Client: What is the target, and where does the binder sit on it?

Consultant: It is a protein-tyrosine-phosphatase-like N-terminal domain-containing protein from Amycolatopsis, possibly just one domain of it. The site is mostly helical, with a hydrophobic patch beside a run of arginines. Nothing here has been measured: the structures and the effects on binding all come from prediction.

Client: These are the sequences, with the nanobody binder numbered sequentially rather than by an antibody scheme.

Target: MSTHPSPRERLEIRSVIQRLTVKFATAHSAGHIQDVVDESYRTFDDARIRDFVPLLTERRARRELAKANS

Starting nanobody: QVQLQESGGGLVQPGGSLRLSCAASGSGVSSYDYGWYRQDPGKGRELVALITDYGSFSYAGSVKGRFTISRDNAKNTVYLEMSSLKPEDTAVYYCNAELLPTPTTSIQFWGQGTQVTVSS

A model of the two together, with the target as the first chain:
Amino acid sequence: MSTHPSPRERLEIRSVIQRLTVKFATAHSAGHIQDVVDESYRTFDDARIRDFVPLLTERRARRELAKANS
Amino acid sequence: QVQLQESGGGLVQPGGSLRLSCAASGSGVSSYDYGWYRQDPGKGRELVALITDYGSFSYAGSVKGRFTISRDNAKNTVYLEMSSLKPEDTAVYYCNAELLPTPTTSIQFWGQGTQVTVSS
């Protein structure tokens, strides 16, 4: 988990996990989805402007979960 | 190649409203994420609003509640509805299209910008 984000930011990240769990349930375990979201979220630990962090976390995690390994 | 054309800027009084449009053309435009950035002279571009290819959106704190981003994939157009405009919203507004083909790379395209001026 990132350092001390606002309560609203934490709620938004929980919503990201919920949405991606529904979206990717047939391809990934819930635990793996949570791990990917958590890792994506950590990439923004140093961001000073945090308004976009939940959306950017979701974008990054969604791309990782959708990655085609051919 | 993606090309972006902004329109809808202009001069408006404080408290007024404007609707910016960003028409996207080119290959794969529906798969891009779109953002509106704004820039004061001599400063960097500030992300104001972002909408993803799957419909999620977010705003800078300074515009939340006053600006709305949306996209119309049938027209390949992204909108920024601006209301309750303040003098500090004065800036050149740029449309940005971004695609992230790998975890470490992105492809971005920018429009030429449209001026928004809020003054008495």

How do they meet?

Consultant: The binder's Leu47, Leu50, Thr52, Ser58 and Ala60 cover the target's Phe52 and Leu55. Its Asp33 and Glu98 form salt bridges with target Arg59, Tyr54 lies against target Glu58 and Arg62, and CDR3 reaches target Arg63. This design is our baseline until a round improves on it.

Client: What does p.Glu98Asp do?

Consultant: Computed binding goes down. The binder's Glu98, in CDR3, pairs with target Arg59. Aspartate keeps the charge but is a carbon shorter, so it may fall short, though the variant's placement is too uncertain to confirm that.

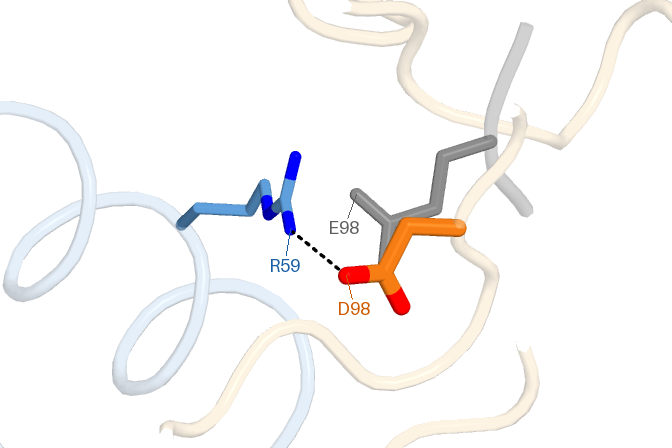
Binder mutation p.Glu98Asp near Arg59, with the old side chain gray, the new one orange and target residues blue. Only one of the repeated predictions is pictured each time, with dashes for its possible hydrogen bonds; the text follows the consensus of the predictions, so the two can differ.

Client: And p.Asp33Glu, in CDR1?

Consultant: It brings a large predicted loss. The binder's Asp33 also bridges to target Arg59, and with the longer glutamate the model finds no reliable arrangement. Together with the previous round, this suggests that reach matters as well as charge.

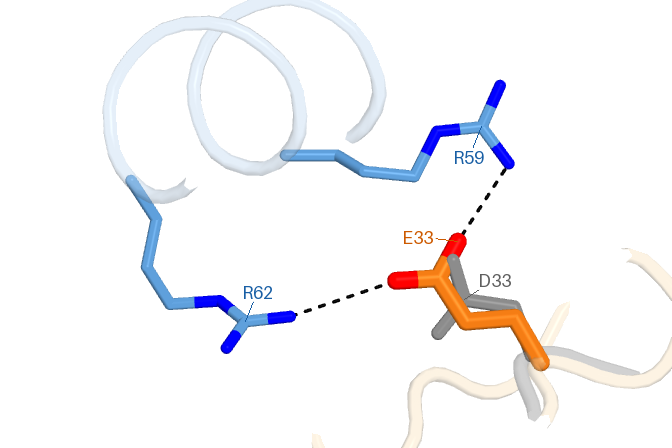
Binder mutation p.Asp33Glu with target Arg59 and Arg62.

Client: What about p.Tyr54Ile + p.Pro103Ile?

Consultant: Predicted binding is much weaker. The binder's Tyr54, in CDR2, rests on target Glu58 and Arg62 and hydrogen-bonds to the backbone of Arg59, while the backbone of CDR3's Pro103 bonds to target Arg63. The variant has no dependable placement, and I cannot divide the blame between its mutations.

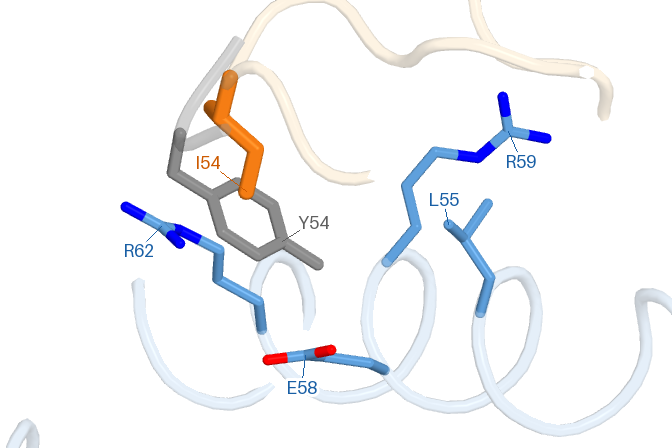
Binder mutation p.Tyr54Ile with target Leu55, Glu58, Arg59 and Arg62.

Client: How does p.Tyr54Arg fare?

Consultant: It scores far below the baseline, and the modelled complex is unreliable. Arginine could in principle pair with target Glu58, but it replaces the tyrosine ring with a positive charge close to target Arg59 and Arg62, which probably repel it.

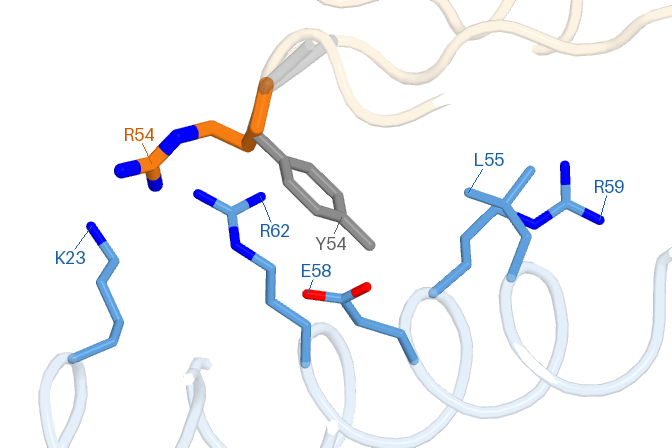
Binder mutation p.Tyr54Arg, laid onto the earlier design's pose, with target Lys23, Leu55, Glu58, Arg59 and Arg62.

Client: And p.Tyr54Met?

Consultant: That is a predicted loss, with no trustworthy geometry. Methionine is uncharged, but its flexible chain offers neither tyrosine's flat face for target Arg62 nor a hydroxyl for hydrogen bonding. Hydrophobicity alone seems insufficient here.

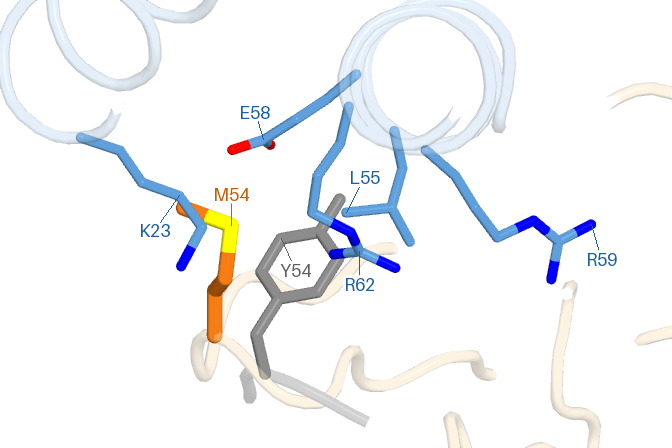
Binder mutation p.Tyr54Met with target Lys23, Leu55, Glu58, Arg59 and Arg62.

Client: What happens with p.Ser58Thr, in CDR2?

Consultant: Computed binding drops sharply. The binder's Ser58 hydrogen-bonds to the backbone of target Asp51 and nestles against Phe52 and Leu55. Threonine keeps the hydroxyl but adds a methyl branch that may crowd this spot; the model cannot place the variant with confidence.

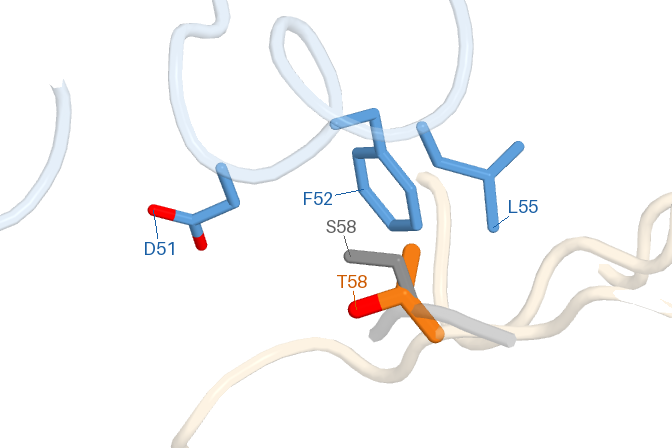
Binder mutation p.Ser58Thr with target Asp51, Phe52 and Leu55.

Client: What about p.Tyr59His + p.Thr102Val?

Consultant: Predicted binding is essentially unchanged, so the baseline stays. Binder position 59, in CDR2, only grazes target Asp51 and Phe52 with either ring. In CDR3, Val102 makes no consistent contact, whereas Thr102's backbone bonds to target Arg63. Binder Tyr54 also loses its bond to the backbone of target Arg59. Those bonds may be dispensable, or the mutations may offset each other.

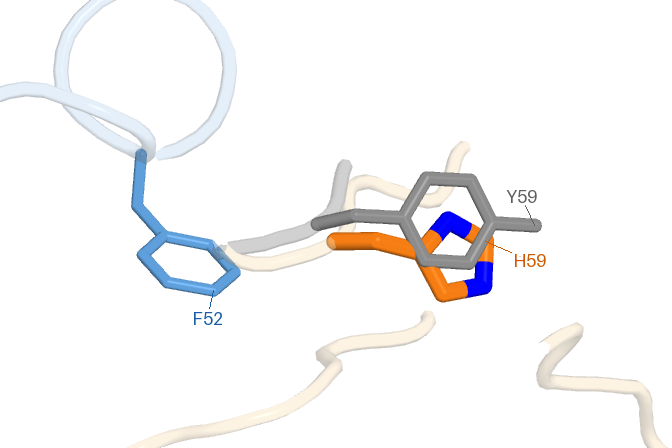
Binder mutation p.Tyr59His with target Phe52.

Client: And p.Ser58Ala?

Consultant: Computed binding goes up, and Ala58 joins the baseline. Alanine stays against target Phe52 and Leu55 but gives up the hydrogen bond to Asp51. Binder Tyr54 also loses touch with target Glu58 and the Arg59 backbone. Lost contacts cannot explain a gain, but a small nonpolar group plausibly suits this hydrophobic patch better than a hydroxyl, which is costly to strip of water.

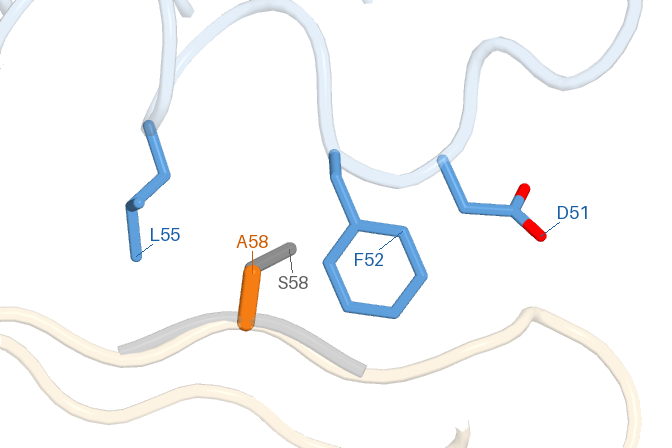
Binder mutation p.Ser58Ala with target Asp51, Phe52 and Leu55.

Client: What does p.Leu50Ile + p.Tyr54Trp give?

Consultant: A predicted gain, and both mutations carry forward. In CDR2, Ile50 covers target Phe52 and Leu55 just as leucine does. Trp54 spreads over target Glu58, Arg59 and Arg62, where the baseline's tyrosine meets only Arg62. In CDR3, Pro103 gains a backbone bond to target Arg60, while Thr102 loses its bond to Arg63. A broad indole is a good partner for arginines, but neither mutation is tested alone, so the credit belongs to the pair.

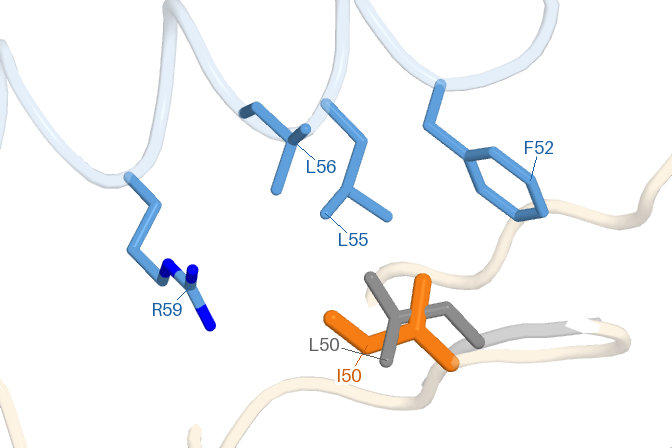
Binder mutation p.Leu50Ile with target Phe52, Leu55, Leu56 and Arg59.

Client: How about p.Ala58Ile?

Consultant: The variant scores far below the new baseline and has no credible placement. The binder's Ala58 fits against target Phe52 and Leu55. Isoleucine is more hydrophobic, but like threonine it branches next to the backbone, so I infer there is little room for such bulk.

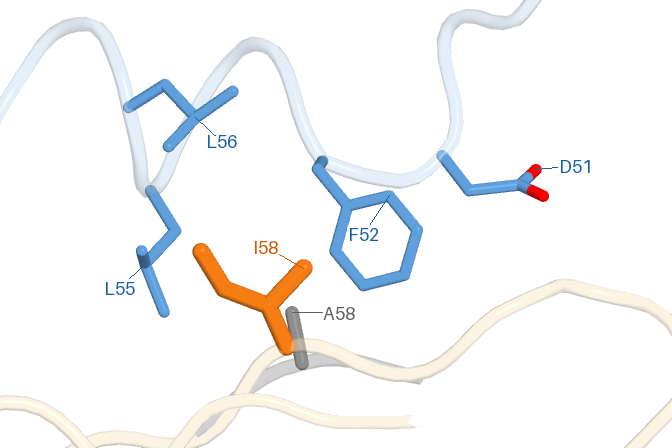
Binder mutation p.Ala58Ile, laid onto the earlier design's pose, with target Asp51, Phe52, Leu55 and Leu56.

Client: And p.Trp54Thr?

Consultant: Predicted binding is much weaker. The binder's tryptophan spans target Glu58, Arg59 and Arg62, and threonine is probably too small to cover them. The model no longer settles on a clear complex.

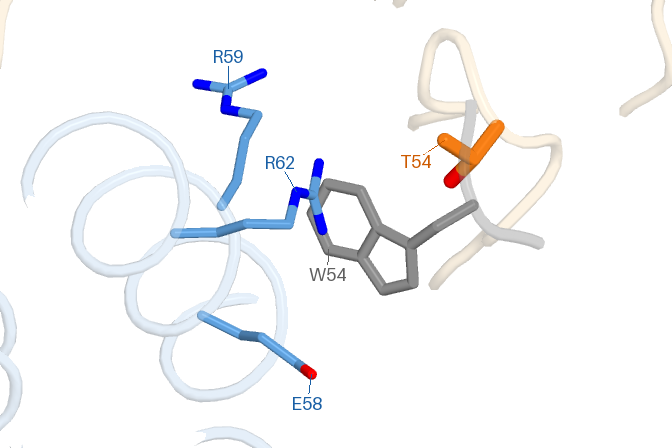
Binder mutation p.Trp54Thr with target Glu58, Arg59 and Arg62.

Client: What comes of p.Asp33Glu + p.Phe57Ile?

Consultant: A large predicted loss. The binder's Glu33 keeps the salt bridge and also presses against target Arg59, while CDR2 position 57 only brushes target Leu55 before and after. Binder Pro103 loses its bond to target Arg60. The contacts hardly explain so large a drop. Glu33 is the likelier cause, given its earlier result alone, but Ile57 may contribute.

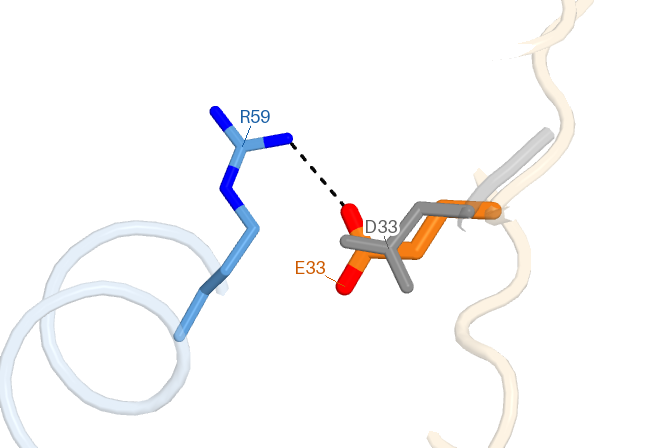
Binder mutation p.Asp33Glu with target Arg59.

Client: What about p.Trp54Asn?

Consultant: Computed binding falls steeply, and the binder's position becomes uncertain. Asparagine can hydrogen-bond, but its short amide presumably cannot replace the surface that tryptophan lays across target Glu58, Arg59 and Arg62.

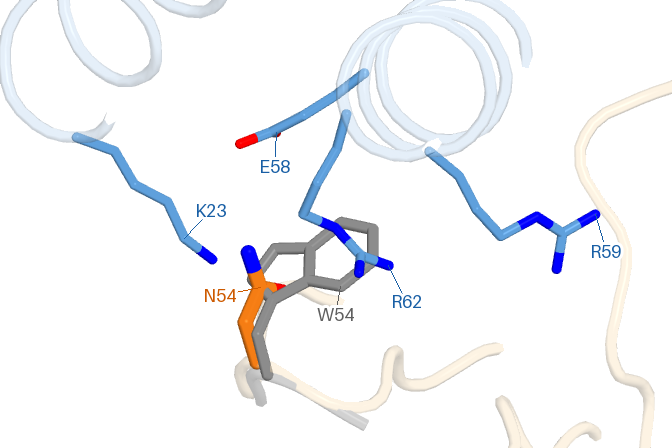
Binder mutation p.Trp54Asn with target Lys23, Glu58, Arg59 and Arg62.

Client: And p.Ile50Tyr?

Consultant: It scores well below the baseline, a large predicted loss. Binder Tyr50 retains isoleucine's contacts with target Phe52 and Leu55 and adds a hydrogen bond to Arg59, so the contacts do not account for it. The ring may be too bulky, or its hydroxyl may disturb the salt bridges around that arginine.

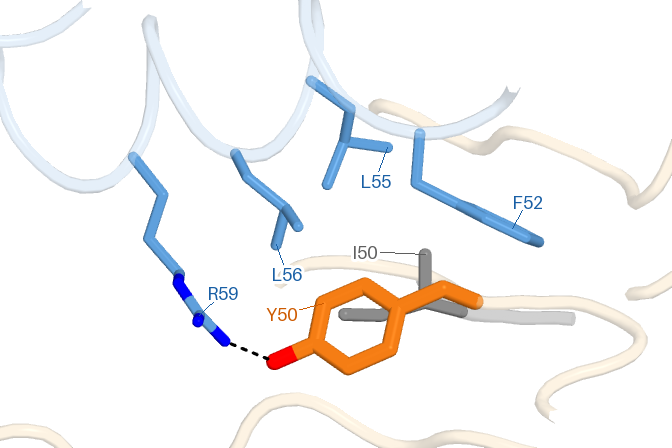
Binder mutation p.Ile50Tyr with target Phe52, Leu55, Leu56 and Arg59.

Client: How does p.Trp54Phe compare?

Consultant: Predicted binding is far weaker. Binder Phe54 still meets target Glu58 and Arg62 but misses Arg59. Binder Asp53 gains a salt bridge with target Arg62, and Pro103 loses its bond to target Arg60. Aromaticity alone seems insufficient: phenylalanine is smaller than tryptophan and lacks the polar group that both tryptophan and tyrosine carry.

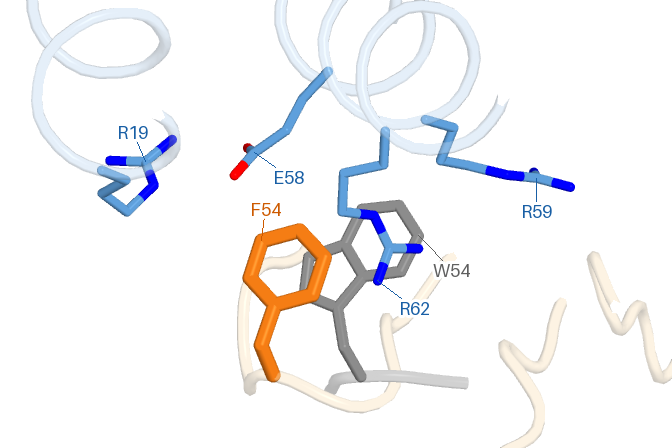
Binder mutation p.Trp54Phe with target Arg19, Glu58, Arg59 and Arg62.

Client: What does p.Tyr59Ala do?

Consultant: Computed binding goes down. Binder position 59 only skims target Asp51 and Phe52 with either residue, so direct contacts give no explanation. The ring may support the binder's own structure, which would fit histidine being tolerated in the earlier pair.

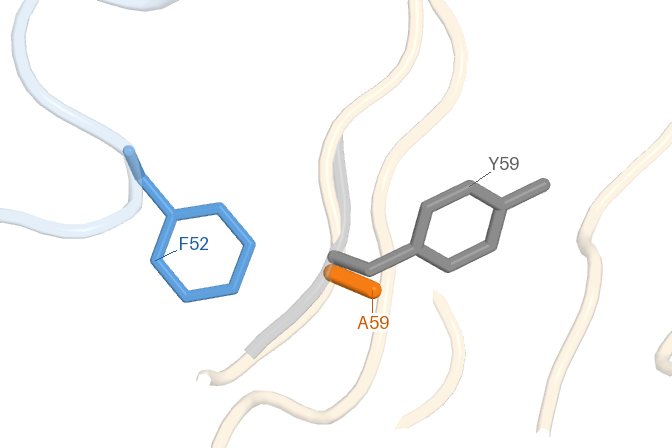
Binder mutation p.Tyr59Ala with target Phe52.

Client: And p.Pro101Leu, in CDR3?

Consultant: Predicted binding is stronger, and Leu101 enters the baseline. The binder's backbone here bonds to target Arg63 with either residue, while Pro103 loses its bond to target Arg60. The contacts leave the gain unexplained; removing proline's constraint may let the loop settle more comfortably.

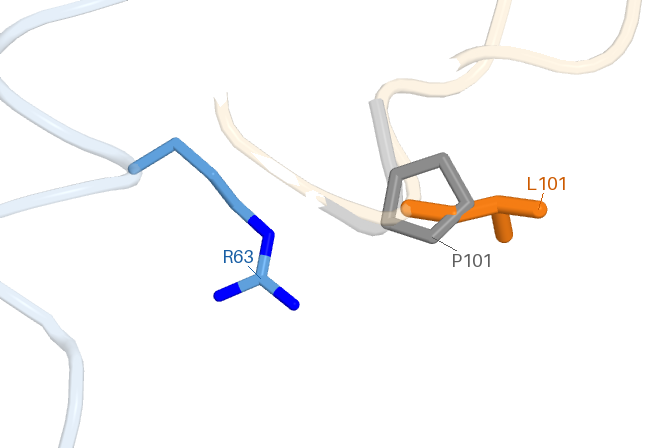
Binder mutation p.Pro101Leu with target Arg63.

Client: What about p.Asp33Ser + p.Leu100Phe?

Consultant: The pair gives a large predicted loss, with no reliable complex. Ser33 removes the charge that pairs with target Arg59, and Phe100 puts a rigid ring where CDR3's leucine lies along target Arg59 and Arg63. Either could be responsible.

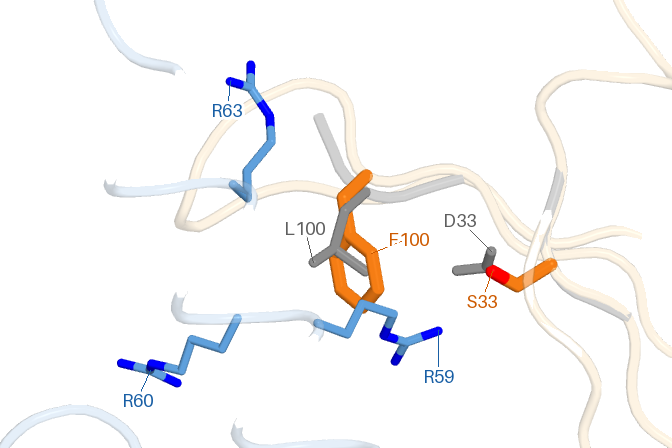
Binder mutations p.Asp33Ser + p.Leu100Phe, laid onto the earlier design's pose, with target Arg59, Arg60 and Arg63.

Client: Which design is best overall?

Consultant: The one carrying p.Leu50Ile + p.Tyr54Trp + p.Ser58Ala + p.Pro101Leu. Its predicted binding is far stronger than the starting nanobody's, and its interface is modelled with confidence.

Its sequence is: QVQLQESGGGLVQPGGSLRLSCAASGSGVSSYDYGWYRQDPGKGRELVAIITDWGSFAYAGSVKGRFTISRDNAKNTVYLEMSSLKPEDTAVYYCNAELLLTPTTSIQFWGQGTQVTVSS

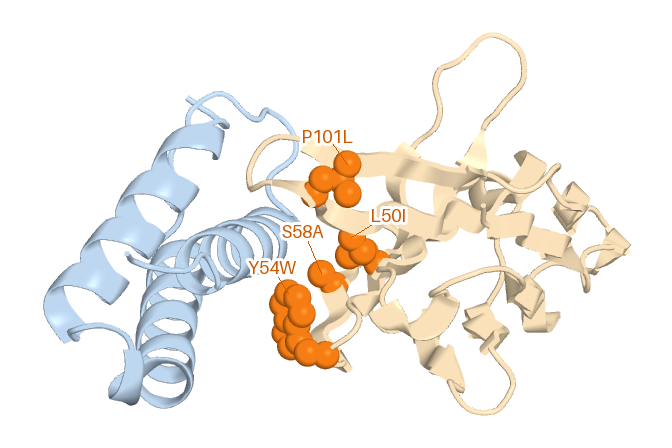
The whole final complex, with the target pale blue, the binder pale orange and side chains that differ from the start as orange spheres.

Client: So what does this target want from a binder?

Consultant: The predictions favor a close, mostly nonpolar cover for target Phe52 and Leu55, supplied by the binder's Leu47, Ile50, Thr52, Ala58 and Ala60, with Gly61's backbone bonding to target Asp51. Binder position 58 does best with tiny alanine, and position 50 with an aliphatic side chain.

For target Arg59, they favor acids of particular lengths: aspartate at binder position 33 and glutamate at 98. Across target Glu58, Arg59 and Arg62, they favor a large ring with a polar group at binder position 54, tryptophan in the best design. Along target Arg63, that design uses Leu100, the backbone of Leu101, and Pro103, which also touches target Glu64. Binder Lys64 remains near the like-charged target Arg8, and no round tests it.

The predictions argue against swapping the acids' lengths, against branched residues at binder position 58, tyrosine at 50 and alanine at 59, and against small, flexible, positive or purely hydrophobic residues at 54. An extra hydrogen bond or salt bridge is no guarantee of a predicted gain; the size and shape of each side chain appear to matter more.